# Editing an antibody Fv against a RelE/ParE family toxin

A lone loop leucine stands out in this otherwise mostly helical site, which is rich in charged side chains. The target is a type II toxin-antitoxin system RelE/ParE family toxin from Gammaproteobacteria.

Target: MSETERNVVWMGDSLSVLQSFPKPVRVDLGSDLRRLQIGEKPLDSKPIKTVGPGVRELRARDRNNQFRTMYVAKKGAEIVVLHCFIKKSRTTAKIDINTAKERLKAFDRH

Starting Fv: VH: EVQLVESGGGLVQPDGSLRLSCAVSGYSEKDLRGLNWIRQTPGKGLEWVASVLNGTIKSYNPSVKGRITISRDGSKNTFYLQMNSLRAEDTAVYYCAKGINNRIDTGMDVWGQGTLVTVSS VL: DIQLTQSPSSLSASVGDRVTITCRASKSVDILVANLLNWYQQKPGRAPKLLIYAADDLQSGVPSRFSGSGSGTDFTLTISSLQPEDFATYYCQQLYVGLWTFGQGTKVEIK

Predicted structure:
């Protein structure tokens, strides 16, 4: 185990939303967050440039839905979880992008 | 429904090599994103050996580091475990297994029947 | 590394008995949103079969007499009313990031 771990900062309701997901999905997304904390690569992620520089999303699915966790790694050894949501269409909904943008700005301002 | 079948086991000399295969059939093979290899000895129980996700993200038990390579045939429904420099402690039944939601890091819900590797002393 | 220690190593019980098997992890397997501990059943000559995942979720097709509980480092598998087909060896497994490990097993024998 790495002696230096990144902290996770949960913006808005991101933690409670993740906790509401089906348990296999929570395992997938939570394990990838844990990988980020110990300096390892997540198993399933992609960049989300429309939210901001360095923003990525973790991805999970079950047979019914697709689930997302948007995050950014920041100086100061922090993983900032911006937004968790169920993706309802092929493209990410504007409300989810805007939520993540607003939370990124709020974090950067603090 | 996904089914997994291991093959390629057998008797091998110490310091020898062997390639195990895991054939995947059933439900859409393109939906299976990753695979685990797990081995079992009568005295030592179950031991995770290696995993591959998306054909490219690979991880290994430190006990086999540098001697074992996991891979996937990109055009086929087959995963491989290449084992080199084999030792007596590598004698085991080798299973391939997949995780829930066709990943590698949630409970192993489908297993093959196993293939025996014997490293003669 | 996270080591898993099961108790007991073996037990004998009668049909209808309540059976409890414990698994203790050397470090917490809690990832905040789930506990990464699974339970498997294995009969001689067969591959393991998943019973419980994420500490307490019953896998599809597993009889409801099986249940899991616990969090952090201490976990329990319970068989509420032992049946003849439950004679097997039971393993816990942690899937916490890094090195994945199994417990040493608990053999359940029917009296």
């Amino acid at each position: 185990m790495s002696e230096t771990e990144r902290n996770v900062v949960w913006m808005g309701d991101s933690l409670s939303v993740l906790q509401s997901f089906p348990k296999p999905v929570r395992v997938d997304l939570g394990s990838d967050l844990r990988r980020l904390q110990i300096g390892e690569k997540p198993l399933d992620s992609k960049p989300i440039k429309t939210v901001g520089p360095g923003v990525r999303e973790l991805r999970a699915r079950d047979r019914n839905n697709q689930f997302r966790t948007m995050y950014v790694a920041k100086k100061g050894a922090e993983i900032v979880v911006l937004h968790c949501f169920i993706k309802k269409s092929r493209t990410t909904a504007k409300i989810d992008i805007n939520t993540a943008k607003e939370r990124l700005k709020a974090f950067d301002r603090h | 429904e996904v089914q997994l079948v291991e093959s390629g086991g057998g008797l091998v000399q110490p310091d020898g090599s062997l390639r195990l295969s895991c054939a995947v059939s059933g439900y859409s093979e393109k939906d299976l994103r990753g695979l685990n290899w797990i081995r079992q000895t009568p005295g030592k129980g179950l031991e995770w050996v290696a995993s591959v996700l998306n054909g490219t993200i690979k991880s290994y038990n430190p006990s086999v580091k540098g001697r074992i390579t996991i891979s996937r045939d990109g055009s086929k429904n087959t995963f491989y475990l290449q084992m080199n420099s084999l030792r007596a402690e590598d004698t085991a039944v080798y299973y391939c297994a997949k995780g829930i939601n066709n990943r590698i890091d949630t409970g192993m819900d489908v297993w093959g029947q196993g293939t025996l590797v014997t490293v003669s002393s | 590394d996270i080591q898993l220690t099961q108790s007991p190593s073996s037990l004998s019980a009668s049909v209808g008995d309540r059976v409890t098997i414990t698994c203790r992890a050397s470090k917490s397997v809690d990832i905040l949103v789930a506990n990464l501990l699974n339970w498997y059943q294995q009969k001689p000559g067969r591959a393991p079969k998943l019973l419980i995942y994420a500490a307490d979720d019953l896998q599809s097709g597993v009889p409801s007499r099986f249940s899991g509980s616990g969090s952090g480092t201490d976990f329990t598998l319970t068989i509420s009313s032992l049946q003849p087909e439950d004679f097997a060896t039971y393993y816990c497994q942690q899937l916490y990031v890094g090195l994945w490990t199994f417990g040493q097993g608990t053999k359940v024998e029917i009296k």

All structures and outcomes here are predictions from scored, computer-built interfaces, not measurements. Numbering runs sequentially along each chain. Binder residues carry VH or VL, and unprefixed residues are the target's.

Initially, VH touches that leucine, Leu43, and CDR-H3 reaches the helical stretch from Pro24 to Arg35. VL contacts Lys23, Val27, Arg34 and the Trp10 region. Each round edits the best design so far and is compared with it.

## Round 1: VH R33M + L53D, VL A34P + L36D

The model finds this variant far less likely to bind and cannot place it confidently. The edits remove VH Arg33's salt bridge to Asp44 and put carboxylates where VH Leu53 and VL Leu36 covered Leu43 and Val27. Charge against those hydrocarbons is plausibly costly, and proline may distort CDR-L1.

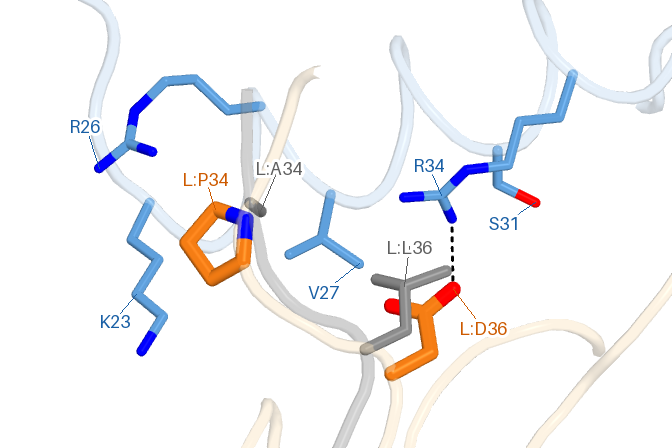
VL A34P + L36D near Lys23, Val27 and Arg34, with old side chains gray, new ones orange and target residues blue. Here and below, any dashes link polar atoms that lie close in one sampled model; a bond that most other predictions lack is treated as absent in the text.

## Round 2: VH I57L, VL L32I

The pair is predicted to be neutral and is not kept. VH Leu57 still meets Leu43 from CDR-H2, while VL Ile32 holds Trp10 but loses Leu15. Both positions seem to tolerate a reshaped aliphatic side chain.

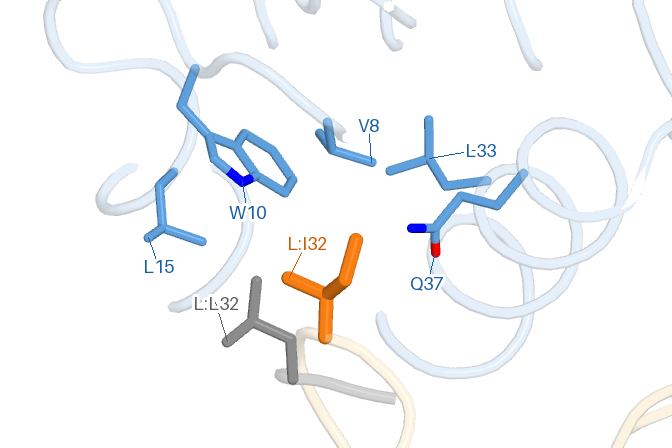
VL L32I beside Trp10 and Leu15.

## Round 3: VH D105Q + T106Y, VL A54Q

These edits are expected to reduce affinity sharply, and no reliable pose emerges. VH Asp105 had paired with Arg35, VH Thr106 had hydrogen-bonded to Asp28, and VL Ala54 had sat against Lys23. Lost charge pairing or added bulk could be responsible.

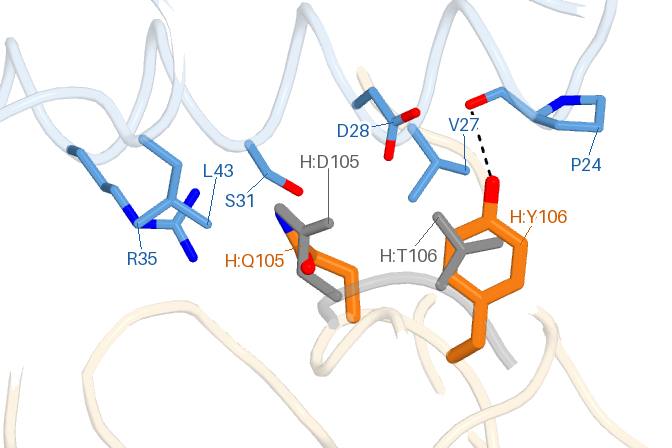
VH D105Q + T106Y near Val27, Asp28 and Arg35.

## Round 4: VH R103N, VL D56Q + V97W

This combination underperforms in silico. VH Asn103 hydrogen-bonds to Asp28 but forfeits the arginine's salt bridges to Asp28 and Asp32, and VL Gln56 gives up the bridge to Lys23. In CDR-L3, VL Trp97 keeps Ile38 but loses Ser31, Arg34 and Arg35. The cost could lie with any of them.

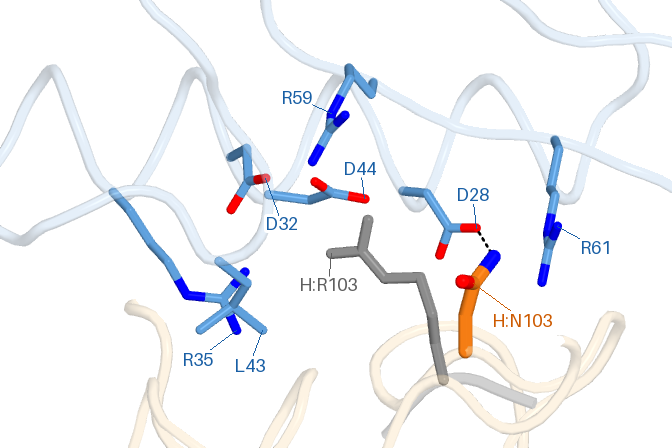
VH R103N near Asp28, Asp32 and Arg35.

## Round 5: VH K30S + R103T

Predicted binding is essentially unchanged, so the starting design stays. VH Ser30 merely grazes Arg61, and VH Thr103 only brushes Asp28. VH Arg103's salt bridges therefore look dispensable here, perhaps because repulsion from Arg35 offsets them.

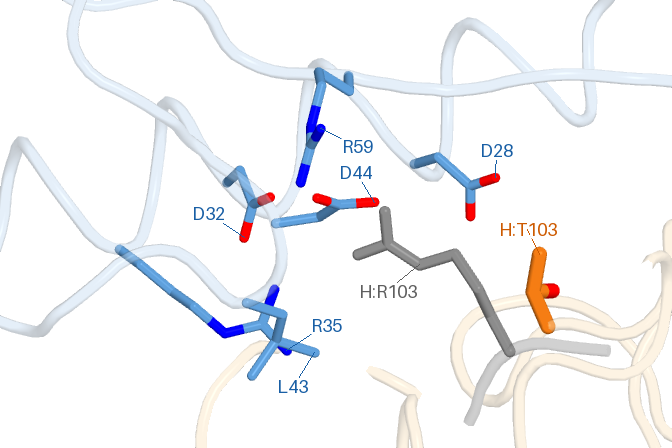
VH R103T near Asp28, Asp32 and Arg35.

## Round 6: VH K30S + R103S + T106G, VL D57E

The variant is predicted to bind worse. VH Ser30 and VH Ser103 make no lasting contact, while VL Glu57 preserves the Lys23 salt bridge. VH Gly106 loses the Asp28 hydrogen bond and most contact with Val27. Given round 5, the glycine is a reasonable suspect, though it is not isolated.

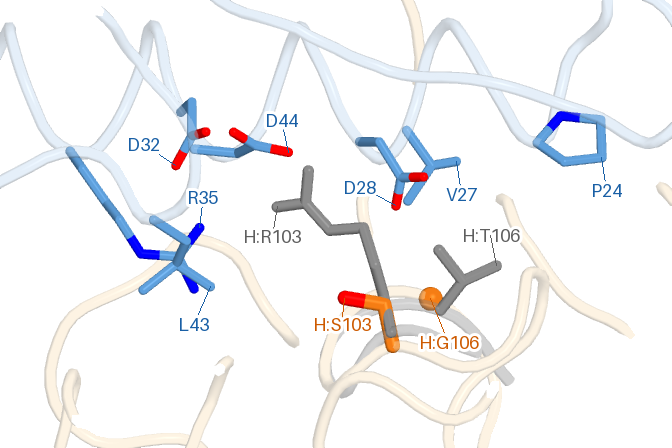
VH R103S + T106G near Val27, Asp28 and Asp32.

## Round 7: VH I57T, VL A54L + D57N

Together these are predicted to be strongly deleterious. VH Thr57 scarcely reaches Leu43. In CDR-L2, VL Leu54 adds packing on Val27 but loses the backbone hydrogen bond to Lys23, and VL Asn57 cannot form a salt bridge. Weaker anchoring at both Leu43 and Lys23 may explain the drop.

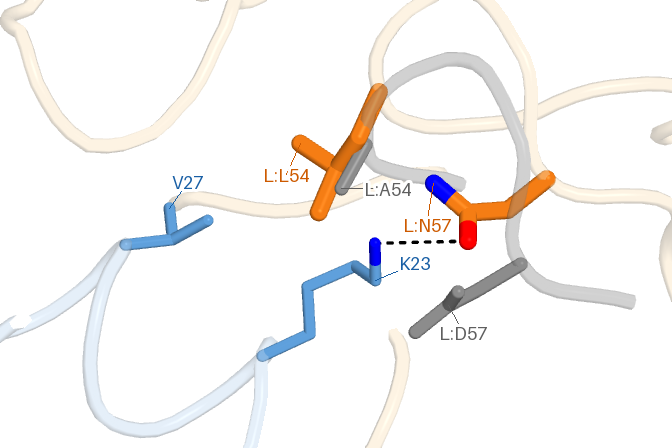
VL A54L + D57N beside Lys23 and Val27.

## Round 8: VH L53M, VL I31Y + V97Y

By the model, this design is less likely to bind. VL Tyr31 adds packing on Leu33 and hydrogen bonds to Gln37 and the Arg34 backbone. However, VH Met53 leaves Leu43, and VL Tyr97 trades Ser31 and Arg35 for a hydrogen bond to Arg34. The new bonds apparently do not repay the lost packing.

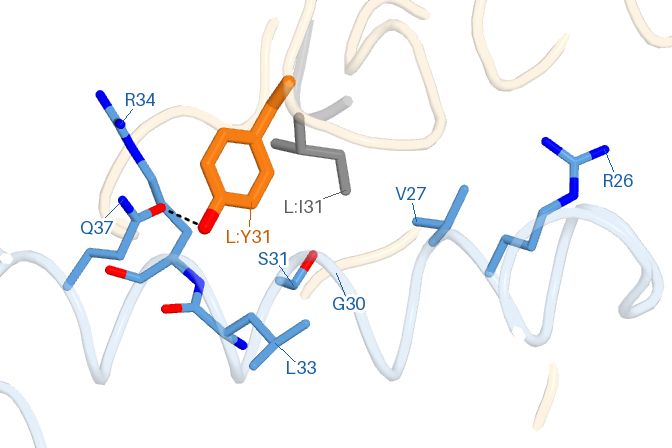
VL I31Y near Leu33, Arg34 and Gln37.

## Round 9: VH I57R + D105L, VL I31V + V97E

The set is expected to reduce affinity. VL Val31 keeps its contacts, and VL Glu97 exchanges broad packing for a salt bridge to Arg34. Arg35 loses its partner VH Asp105 and gains a positive neighbor in VH Arg57, which may outweigh the new bridge.

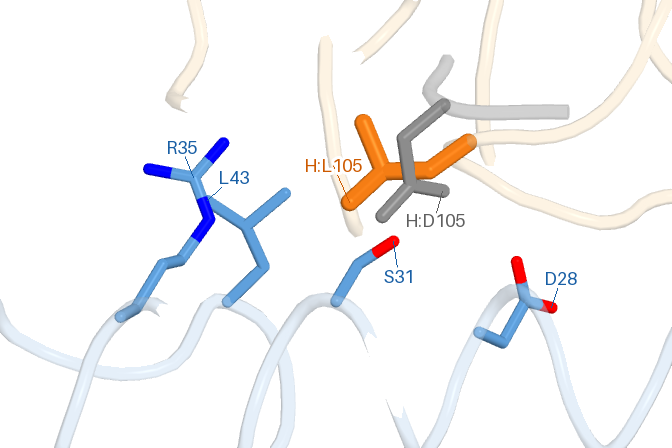
VH D105L near Asp28, Arg35 and Leu43.

## Round 10: VH N101T + N102R, VL L36V + D57E

This variant outperforms the starting design in silico and becomes the best design so far. VH Asn101 had touched Arg61 and Asp62, whereas VH Thr101 packs on Pro24 and hydrogen-bonds to Asp28, a setting that suits its methyl and hydroxyl. VH Arg102 gains contact with Arg61 despite their like charges. VL Val36 and VL Glu57 retain Val27 and Lys23. The CDR-H3 changes may drive the gain, but none is tested alone.

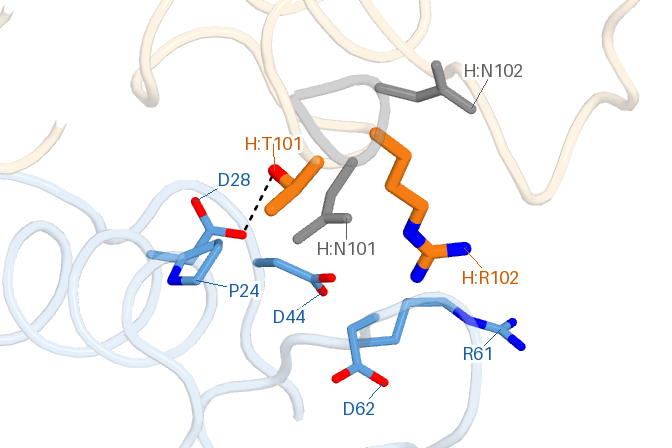
VH N101T + N102R near Pro24, Asp28 and Arg61.

## Round 11: VH T101V, VL Y53T + A54L + Y96V

Predicted binding is far worse. VH Val101, lacking the hydroxyl, loses Asp28 and Pro24. Framework VL Thr53 no longer reaches Lys23 or Pro24, VL Leu54 again loses the backbone bond to Lys23, and VL Val96 gives up the tyrosine's hydrogen bond and packing with Arg34. The damage is probably shared.

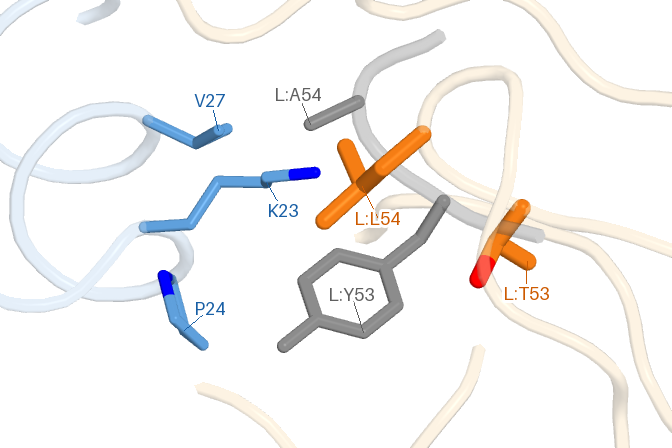
VL Y53T + A54L near Lys23, Pro24 and Val27.

## Round 12: VH I104T, VL I31E + Y96I + V97A

Here the model expects a large reduction in affinity. VH Thr104 releases Leu43, and VL Glu31 abandons Val27, Gly30 and Ser31. VL Ile96 packs on Arg34 without a hydrogen bond, while VL Ala97 hardly reaches Arg35 or Ile38. Smaller or more polar side chains seem to leave this surface poorly covered.

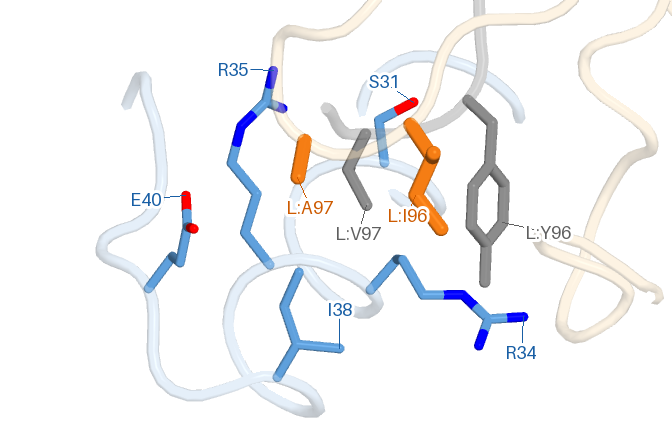
VL Y96I + V97A near Arg34, Arg35 and Ile38.

## Round 13: VH K58L, VL W100K

The pair is predicted to be beneficial and is carried forward. VH Leu58 packs on Leu43, a good hydrophobic match where the lysine made no lasting contact. VL position 100 stays off the target, so any effect is presumably indirect. Meanwhile, VH Arg103 trades its Asp28 salt bridge for a hydrogen bond to the Arg59 backbone.

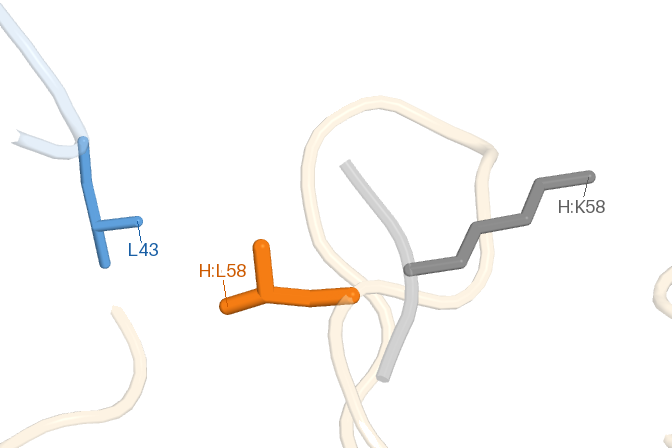
VH K58L beside Leu43.

## Round 14: VH R103S + D105S

The double serine underperforms badly in silico. The salt bridges to Asp32 and Arg35 disappear, as do VH Arg103's backbone hydrogen bonds with Asp28 and Arg59. Round 5 points toward VH Asp105 as the greater loss, although the arginine has since shifted and may now matter more.

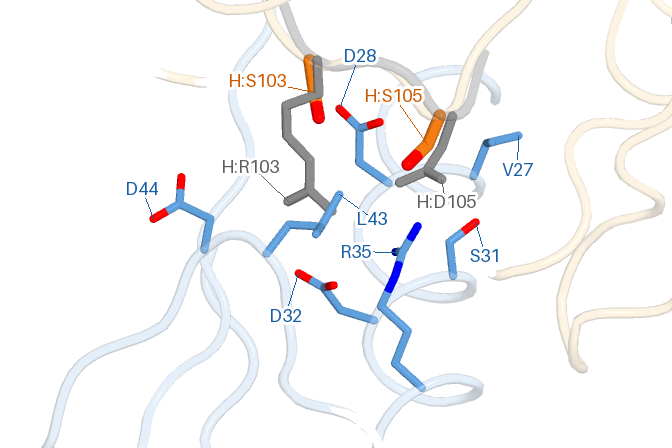
VH R103S + D105S near Asp28, Asp32 and Arg35.

## Round 15: VH S59K + I100L, VL L95G

These edits are expected to enhance affinity, and all are kept. VH Leu100 packs on Pro24 as the isoleucine did, VL Gly95 makes no lasting contact, and VH Lys59 brings positive charge near Arg35. VH Ile57 takes over from VH Leu58 on Leu43. The contacts do not explain the gain.

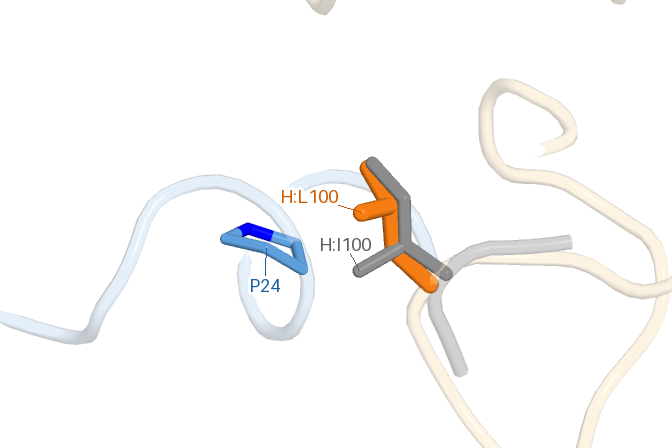
VH I100L beside Pro24.

## Round 16: VH R102K, VL L32Q

The model rates this pair about level with the best design so far, which stays. VH Lys102 remains near Arg61 but no longer packs on it. VL Leu32, by now lying on Leu33 and Gln37, becomes a glutamine that hydrogen-bonds to Trp10. Both positions appear permissive, unless their effects cancel.

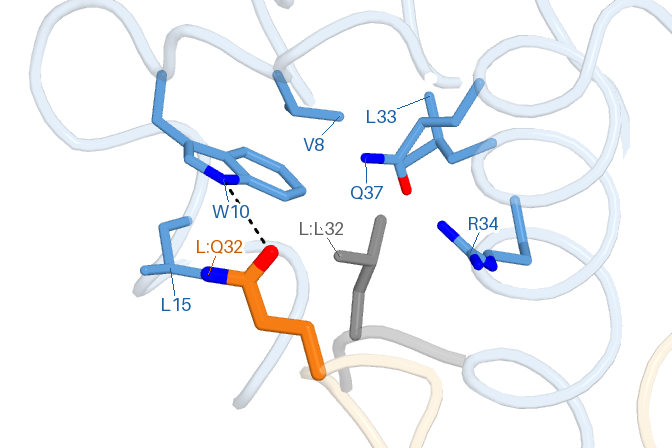
VL L32Q near Trp10, Leu33 and Gln37.

## The final design

The round 15 design is the overall best, with a confidently modelled interface and far better predicted binding than the start. It carries VH K58L + S59K + I100L + N101T + N102R and VL L36V + D57E + L95G + W100K.

Final Fv: VH: EVQLVESGGGLVQPDGSLRLSCAVSGYSEKDLRGLNWIRQTPGKGLEWVASVLNGTILKYNPSVKGRITISRDGSKNTFYLQMNSLRAEDTAVYYCAKGLTRRIDTGMDVWGQGTLVTVSS VL: DIQLTQSPSSLSASVGDRVTITCRASKSVDILVANVLNWYQQKPGRAPKLLIYAADELQSGVPSRFSGSGSGTDFTLTISSLQPEDFATYYCQQGYVGLKTFGQGTKVEIK

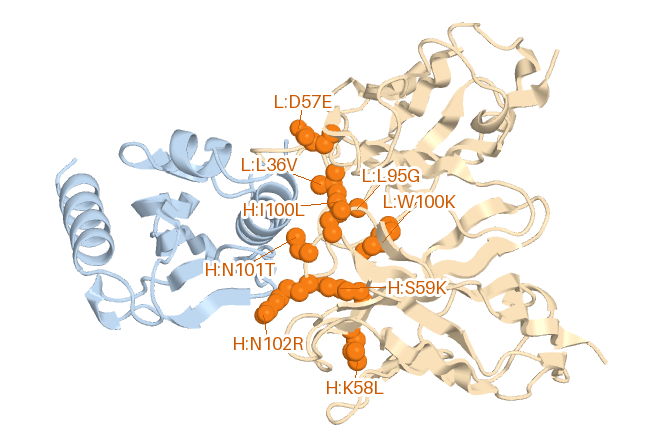
The final complex, with the target pale blue, the binder pale orange and side chains changed from the start as orange spheres.

## What this target wants

The predictions favor aliphatic cover on Leu43, from VH Leu53, Ile57 and Ile104, and on Val27, from VL Ile31 and Val36. Around Pro24 they favor VH Leu100, VH Thr106 and VH Thr101, whose hydroxyl reaches Asp28.

The basic patches appear to want acids: VL Asp56 and Glu57 for Lys23, and VH Asp105 for Arg35, with VH Arg103 alongside bridging to Asp32. VL Tyr53 covers Lys23 and Pro24, while VL Tyr96 and a compact VL Val97 suit Arg34.

The predictions argue against enlarging VL Ala54, placing aromatics at VL position 97, removing VH Asp105, or making the hydrophobic contacts polar. Because every round combines edits, these preferences remain inferences.